Changing a nanobody against 2-phospho-L-lactate guanylyltransferase

Target, 2-phospho-L-lactate guanylyltransferase from Nitrososphaerota: MRTAAIIPVKSFERAKTRLGIGGRRRSELCRLMLAEVLGAAAGSSHIDEVVVVTRDPEAARMGRGAGATVLDDPEEAGVNEAIAIADRHVAGSGLDASIVLPQDIPFMTSDEIAFLMGHAAPPSFVIVVPSRRFDGTNALVRMPGGIMRTHYDEDSYRIHLAEAGKVTPNAALLFSAGMMADIDTMEDITQMPEAGRKPDVARRIREIAGA

Starting nanobody, numbered sequentially rather than by an antibody scheme: QVQLQESGGGLVQAGGSLRLSCAASERTLSTYAMGWFRQGPGKEREFAAAINWDGDVTYYADSVKGRFTISRDNDKNTVYLQMNSLKPDDTAVYYCAALRDGRVIWYLSDSPYDYWGQGTQVTVSS

The predicted pose of the binder on its target:
Amino acid sequence: MRTAAIIPVKSFERAKTRLGIGGRRRSELCRLMLAEVLGAAAGSSHIDEVVVVTRDPEAARMGRGAGATVLDDPEEAGVNEAIAIADRHVAGSGLDASIVLPQDIPFMTSDEIAFLMGHAAPPSFVIVVPSRRFDGTNALVRMPGGIMRTHYDEDSYRIHLAEAGKVTPNAALLFSAGMMADIDTMEDITQMPEAGRKPDVARRIREIAGA
Amino acid sequence: QVQLQESGGGLVQAGGSLRLSCAASERTLSTYAMGWFRQGPGKEREFAAAINWDGDVTYYADSVKGRFTISRDNDKNTVYLQMNSLKPDDTAVYYCAALRDGRVIWYLSDSPYDYWGQGTQVTVSS
């Protein structure tokens, strides 16, 4: 089973405005987090291609430096549209499955990707990893890679589970602590779930954000 | 390797309540996800409820949400299904099932579950 990791990346200057920190600090935080997500994906023996979708030139350079395929997202119309760009690429590439990995889950590890992919149920399945607050989706595995459209930016894990049930009998909700620990608000940084996984990364996040 | 035994089924009037239990022998359930499935007369077996290994997360079929509550007591090696506001359509054989990796909840399909009990009959009269 050949798998693409799809990493949609919003322009760093436009990302994480809910943190209430200056644009320079937000960009630095986004770089740190993307580096961790790219490193985990590129280091996984379960990922055959990393696909970064972005209009941000620094995210593009980081992706290429990690060996990723970089696809342009000129409109930056939203995460679902970025994933659709990657889905077209994946369909043309002969890959079997895809995993969407958000840019803001810095404590995710390659071991968690292996755990998730160990639950694959070919020839068709969907696995949803929710956000830790259960108000969104963090990781999303699909086989075939574009078996359903994505519905990020809503109360999306329930929507993804419902849509999965329309296209496959093999739908799961999976709990992986590093994948569930997105960093979006100052409260996330103050609590910083899973900081112990990468204590140097956690320290740097606090320094950048002034927490 | 895991032997599951359901109990608590029986006959109840519509609007009534039952509590099902699923006890394991030979092996602790503390690392397992647990599910309840049911099979009504002439129907295929369907998902009812699931709970992850430590009980923090539960999920329910739409047909039972708000009426059924899954819970677990890992010290007693037992999983429960509290069924309230029962309807005649809830009449079924109820099965508990165990999934070796408690960090995953499969639903819609019963094929990923590793171990199954023998089932307990619940009959809801009008």

All structures and binding verdicts here are computed predictions, not measurements.

1. Q: Will the target be bound less tightly after W106L+L108N? A: Yes, less tightly, by prediction. In the binder's CDR3, Trp106 lies against target Asn170, Ala171 and Ala172, and Leu108 also meets that Ala171. The candidate has no reliable modelled pose. Losing nonpolar surface may loosen this patch, but neither change can be blamed alone. The starting nanobody remains the parent sequence.

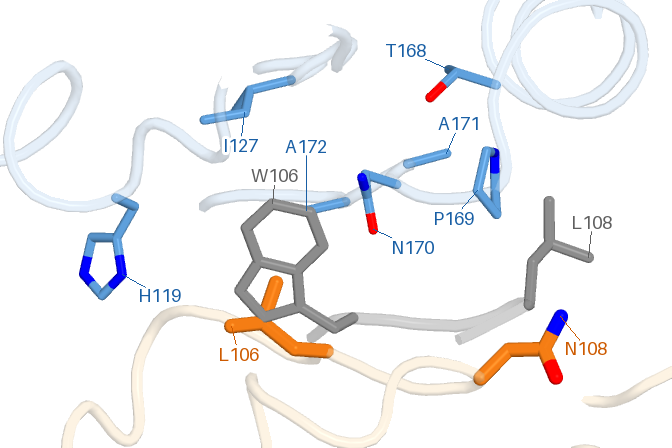
W106L+L108N laid onto the earlier pose near target Asn170, Ala171 and Ala172, with old side chains gray, new ones orange and target residues blue. Only one of the repeated predictions is pictured each time, with dashes for its possible hydrogen bonds; only those that persist from model to model count as bonds in the text.

2. Q: Would you expect Y107F to destabilise the binder–target complex? A: No, predicted stability stays about the same. Like the tyrosine, binder Phe107 rests on target Leu161 and Ala172 and makes a backbone hydrogen bond with Ala171, so the hydroxyl seems dispensable. Added contacts with target Leu173, and from neighbouring binder residues to target Ala121 and Pro169, bring no clear benefit. The change is not kept.

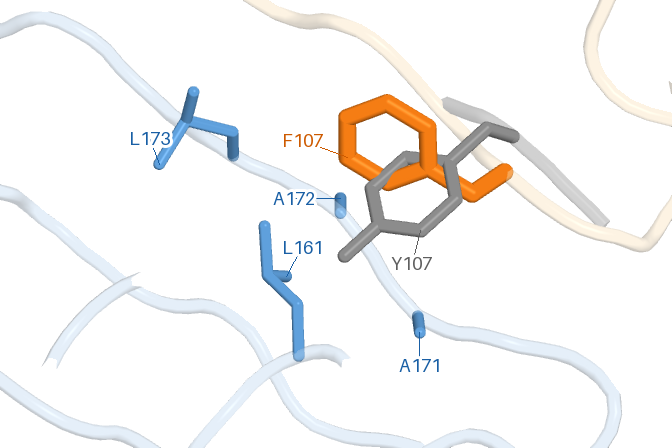
Y107F beside target Leu161, Ala171, Ala172 and Leu173.

3. Q: With D101W+R103W, does the binder become less sticky toward the target? A: Yes, it is predicted to be less sticky. In CDR3, Asp101 hydrogen-bonds to target His119, while Arg103 leans on target Phe115 and pairs backbones with Phe175. The candidate cannot be placed with confidence and is dropped. Two bulky rings may fit poorly where these polar side chains sit.

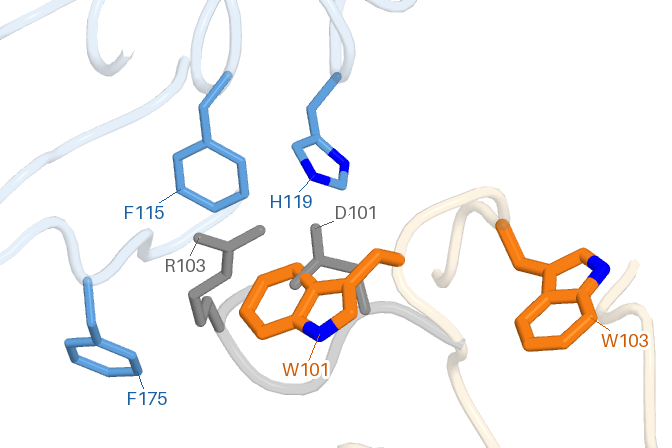
D101W+R103W laid onto the earlier pose, with target Phe115, His119 and Phe175.

4. Q: Is Y59P+R103G+L108F a gain, a loss or neutral for binding? A: A predicted loss, so the parent sequence stands. Binder Tyr59 in CDR2 contacts target Leu161, and binder Arg103 and Leu108 contact target Phe115 and Ala171, respectively. No dependable pose emerges afterwards. Proline restricts a backbone and glycine loosens one, so either could disturb the loops, though the larger ring at 108 may also matter.

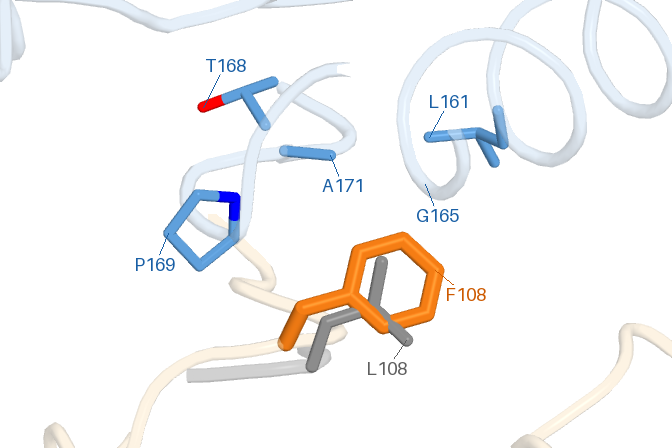
L108F near target Leu161, Pro169 and Ala171.

5. Q: Would I105D+Y107F bind the target more weakly than the parent sequence, or more strongly? A: More weakly, the prediction says. Binder Ile105 in CDR3 shares a backbone hydrogen bond with target Leu173 and sits against Phe175. The candidate finds no convincing pose and is discarded. Since Y107F alone is neutral, suspicion falls on the aspartate, which would put a charge against a hydrophobic surface.

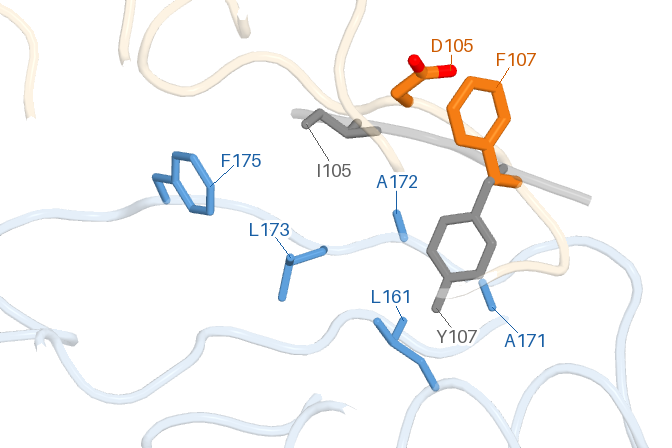
I105D+Y107F with target Leu161, Ala172, Leu173 and Phe175.

6. Q: Does L108N+P112F favour or disfavour binding to the target? A: It favours predicted binding, and both CDR3 changes enter the parent sequence. Binder residue 108 trades contact with target Ala171 for Pro169. Binder Pro112 has no consistent partner, whereas Phe112 reaches target Ala121 and Asn170. Binder Tyr107 also gains a hydrogen bond to the backbone of target Leu161. The new ring plausibly widens the interface, but the credit cannot be divided.

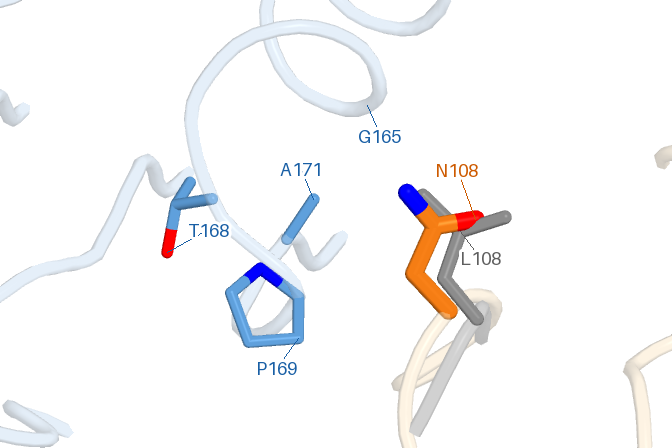
L108N beside target Gly165, Thr168, Pro169 and Ala171.

7. Q: Will the target be bound less tightly after W106I? A: Yes, far less tightly in the model, and the change is rejected. Binder Trp106 now spans target His119, Ala121, Ile127 and Asn170 through Ala172. With isoleucine, the binder has no trustworthy placement. This pose seems to depend on the broad indole ring, whose reach a short, branched side chain cannot match.

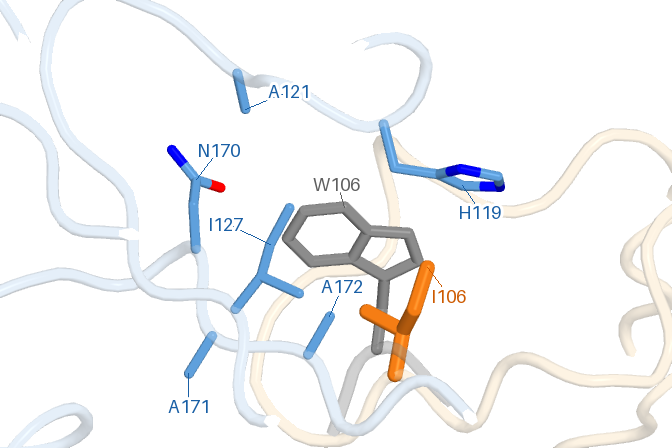
W106I among target His119, Ala121, Ile127 and Asn170 through Ala172.

8. Q: Would you expect G102D+I105L+S109E to destabilise the complex? A: Yes, the modelled complex is greatly destabilised. In CDR3, Gly102 grazes target Phe175, Ile105 lies against that same ring, and Ser109 skims target Pro169 and Asn170. The candidate's pose is uncertain. Two new negative charges near uncharged target residues may be costly, although no change is isolated. None is kept.

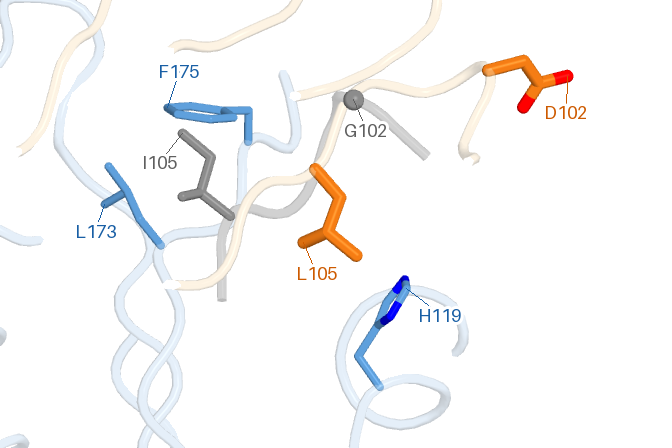
G102D+I105L laid onto the earlier pose, with target His119, Leu173 and Phe175.

9. Q: With I105Q+S109A, does the binder become less sticky? A: Yes, less sticky as computed, so the parent sequence stays. Binder Gln105 keeps the backbone bond to target Leu173 but loses isoleucine's contact with Phe175. Binder Ala109, like serine, only brushes target Pro169 and Asn170. Binder Tyr107 also loses its hydrogen bond to target Leu161 and its packing against Ala171. The pattern suggests that position 105 needs a nonpolar side chain.

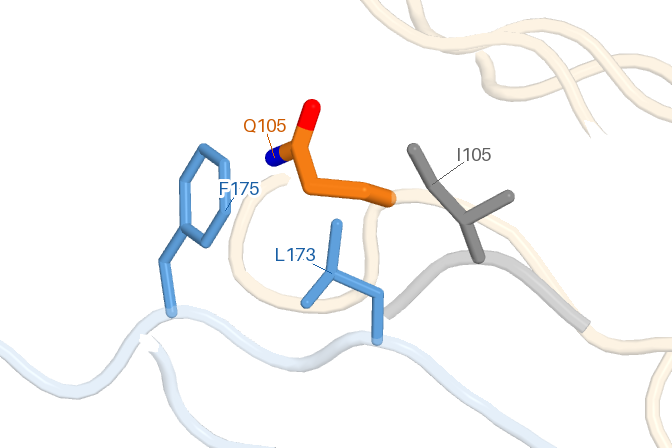
I105Q beside target Leu173 and Phe175.

10. Q: Is T58S+G102D+I105L a gain, a loss or neutral for binding? A: A computed loss, and it is set aside. Binder residue 58 in CDR2 gives up a faint contact with target Arg158, Asp102 still only grazes target Phe175, and Leu105 preserves the contacts with target Leu173 and Phe175. Binder framework Lys65 is no longer near the like-charged target Arg158, which should if anything help. These contacts do not explain the result.

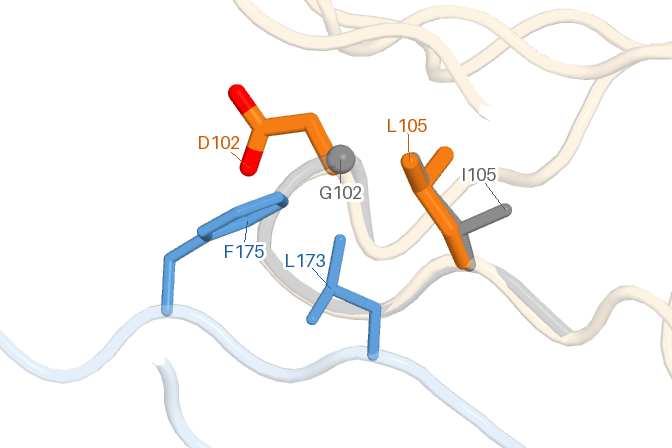
G102D+I105L beside target Leu173 and Phe175.

11. Q: Would N108W+S109W bind more weakly than the parent sequence, or more strongly? A: More weakly, by prediction. Binder Asn108 rests on target Pro169, and Ser109 lightly touches the same target loop at Pro169 and Asn170. Two adjacent tryptophans may be too bulky here, though there is no reliable pose to confirm it. Neither is carried forward.

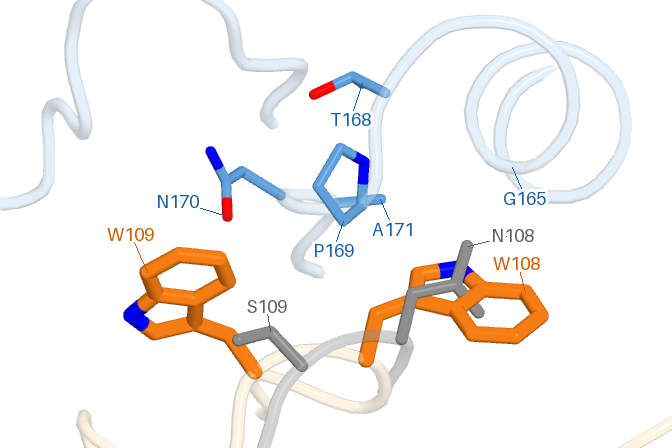
N108W+S109W near target Pro169, Asn170 and Ala171.

12. Q: Does Y107V favour or disfavour binding? A: It strongly favours predicted binding and joins the parent sequence. Binder Val107 keeps the backbone bond and packing with target Ala171, but gives up tyrosine's hydrogen bond to Leu161 and packing against Leu161 and Ala172. Lost contacts alone do not explain a gain. Since phenylalanine is neutral in an earlier background, one possibility is that either ring crowds the target helix, while compact valine suits an extended, strand-like backbone.

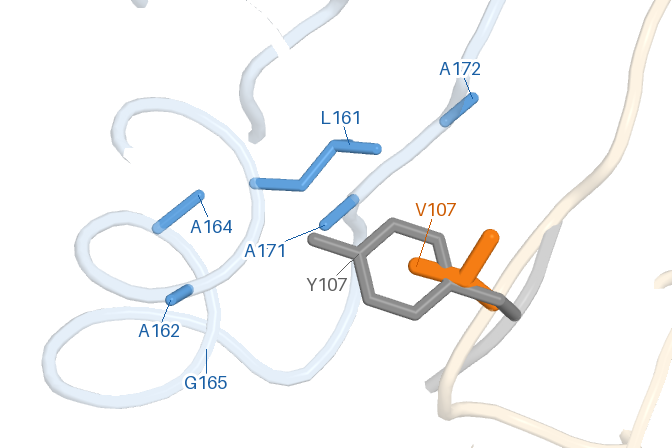
Y107V with target Leu161, Gly165, Ala171 and Ala172.

13. Q: Will the target be bound less tightly after V57A+Y59H+F112L? A: Yes, looser binding is predicted, and the candidate is dropped. In CDR2, Ala57 still meets target Phe134 and Phe175, and His59 still meets target Leu161. Binder Leu112, however, hardly reaches target Ala121 and Asn170, where phenylalanine makes good contact. All three side chains shrink, so thinner packing is a plausible shared cause.

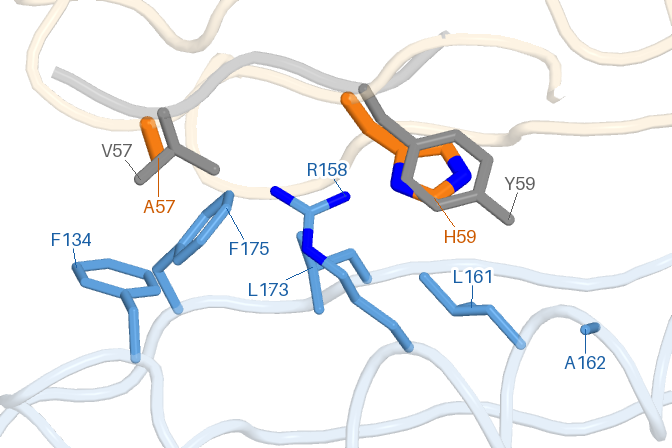
V57A+Y59H near target Phe134, Leu161 and Phe175.

14. Q: Would you expect G55F+G102P+W106L to destabilise the complex? A: No, the modelled complex is stabilised, and this becomes the parent sequence. In CDR2, Phe55 reaches target Phe134 and Phe175, where glycine has no steady contact, while binder Pro102 still only grazes target Phe175. The pose shifts: binder Leu106 leaves tryptophan's patch to pack and pair backbones with target Leu173. Binder Tyr59 gains hydrogen bonds to the backbone of target Leu161 and Gly165, plus contact with Ala171. In exchange, binder Val57 leaves target Phe175, Val104 leaves target His119, and Val107 loses its backbone bond to target Ala171. The shift may explain why tryptophan is now dispensable, unlike in candidates 1 and 7, but no single change earns the credit.

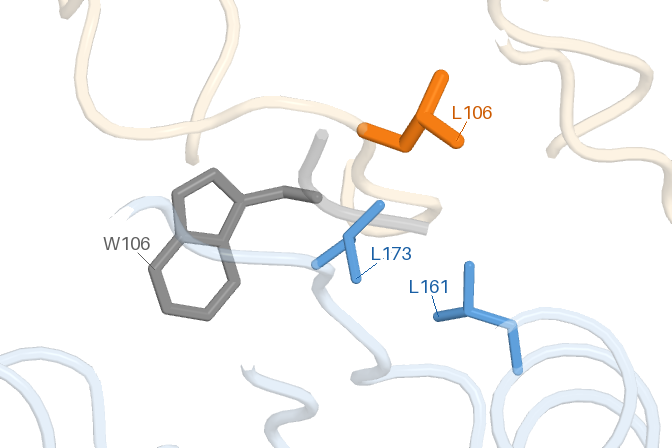
W106L with the old binder laid onto the new pose, beside target Leu161 and Leu173.

15. Q: With D101E+L106K+N108K, does the binder become less sticky? A: Yes, far less sticky by prediction, so nothing is kept. Binder Glu101 reaches target Phe115 and His119 better than aspartate does, but Lys106 loses target Leu173, and Lys108 loses asparagine's hydrogen bonds to target Ala171, lying against Gly165 and Pro169. The pose moves, breaking binder Tyr59's hydrogen bonds and bringing binder Lys65 near target Arg158. Charged lysines probably suit this largely nonpolar target strand poorly.

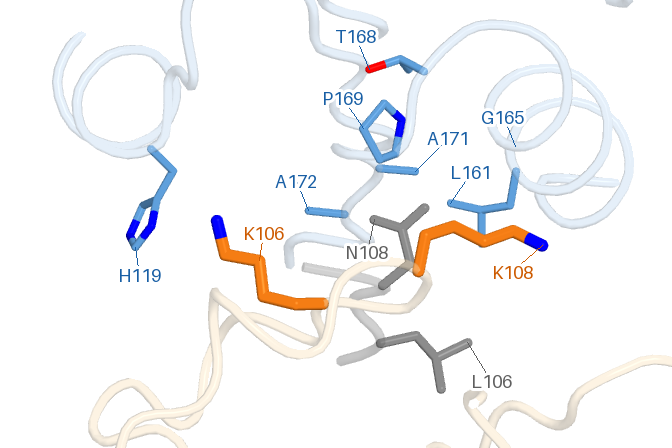
L106K+N108K near target His119, Gly165, Pro169 and Ala171.

16. Q: Is Y59R+N108K a gain, a loss or neutral for binding? A: A large predicted loss, leaving the parent sequence unchanged. Binder Tyr59 hydrogen-bonds to the target backbone at Leu161 and Gly165, and binder Asn108 does so at Ala171. The candidate has no credible pose. Long, positive side chains may disrupt both anchors and be repelled by target Arg158 and Lys166, though their separate effects are unknown.

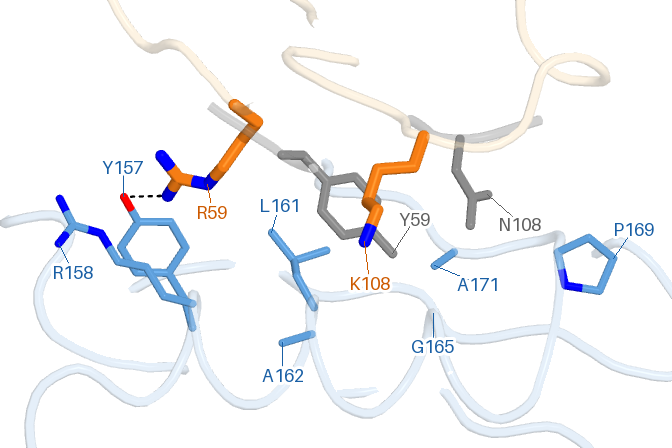
Y59R+N108K with target Arg158, Leu161, Gly165 and Ala171.

17. Q: Would F55L bind more weakly than the parent sequence, or more strongly? A: Far more weakly, as modelled, so phenylalanine stays. Binder Phe55 lies against target Phe134 and Phe175, whereas leucine only brushes Phe134. Binder Tyr59 also loses its hydrogen bond to target Gly165 and its contact with Ala171. This single change suggests that hydrophobicity is not enough, and that the ring's size and flat face help hold CDR2 in place.

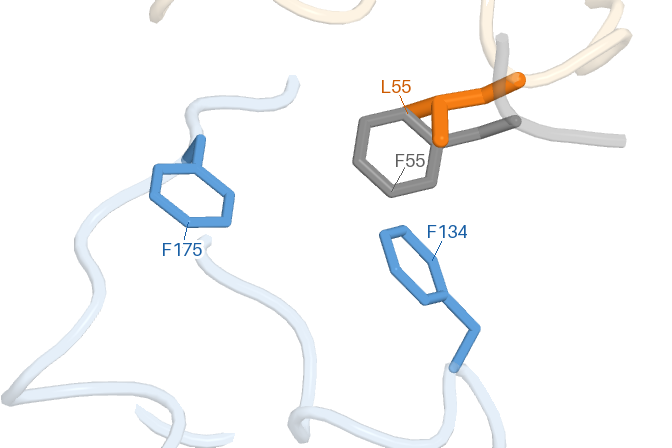
F55L beside target Phe134 and Phe175.

The best design, predicted to bind far better than the start, carries G55F+G102P+W106L+Y107V+L108N+P112F: QVQLQESGGGLVQAGGSLRLSCAASERTLSTYAMGWFRQGPGKEREFAAAINWDFDVTYYADSVKGRFTISRDNDKNTVYLQMNSLKPDDTAVYYCAALRDPRVILVNSDSFYDYWGQGTQVTVSS

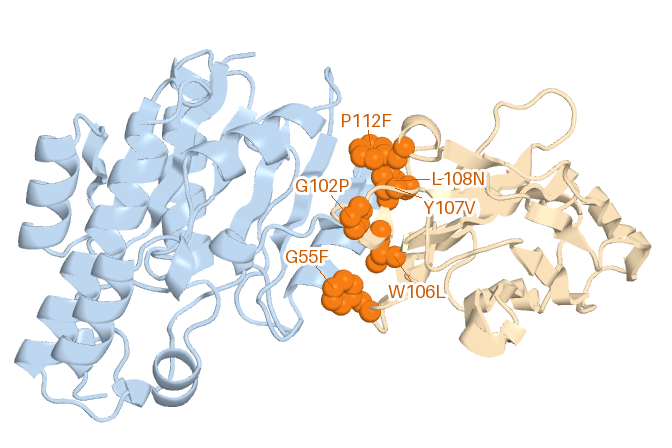
The whole final complex, with the target pale blue, the binder pale orange and side chains that differ from the start as orange spheres.

The predictions favour a CDR3 that runs along target Ala171 through Phe175, held by backbone hydrogen bonds from binder Arg103, Ile105, Leu106 and Asn108. Along this binder stretch they prefer nonpolar isoleucine at 105, compact valine over an aromatic ring at 107, and a neutral amide at 108 that can bond to the target backbone. Position 106 depends on the pose, with tryptophan suiting the earlier one and leucine the final one. Binder Phe112 adds contact with target His119, though its contribution is never isolated.

In CDR2, the predictions favour an aromatic ring at 55 against target Phe134 and Phe175, and tyrosine at 59 to pack against the target helix and hydrogen-bond to its backbone. They disfavour replacing binder Phe55 with leucine. Judging from combined changes only, they also disfavour polar or acidic residues at binder position 105, positive charges at 59, 106 and 108, and paired tryptophans at 101 and 103 or at 108 and 109.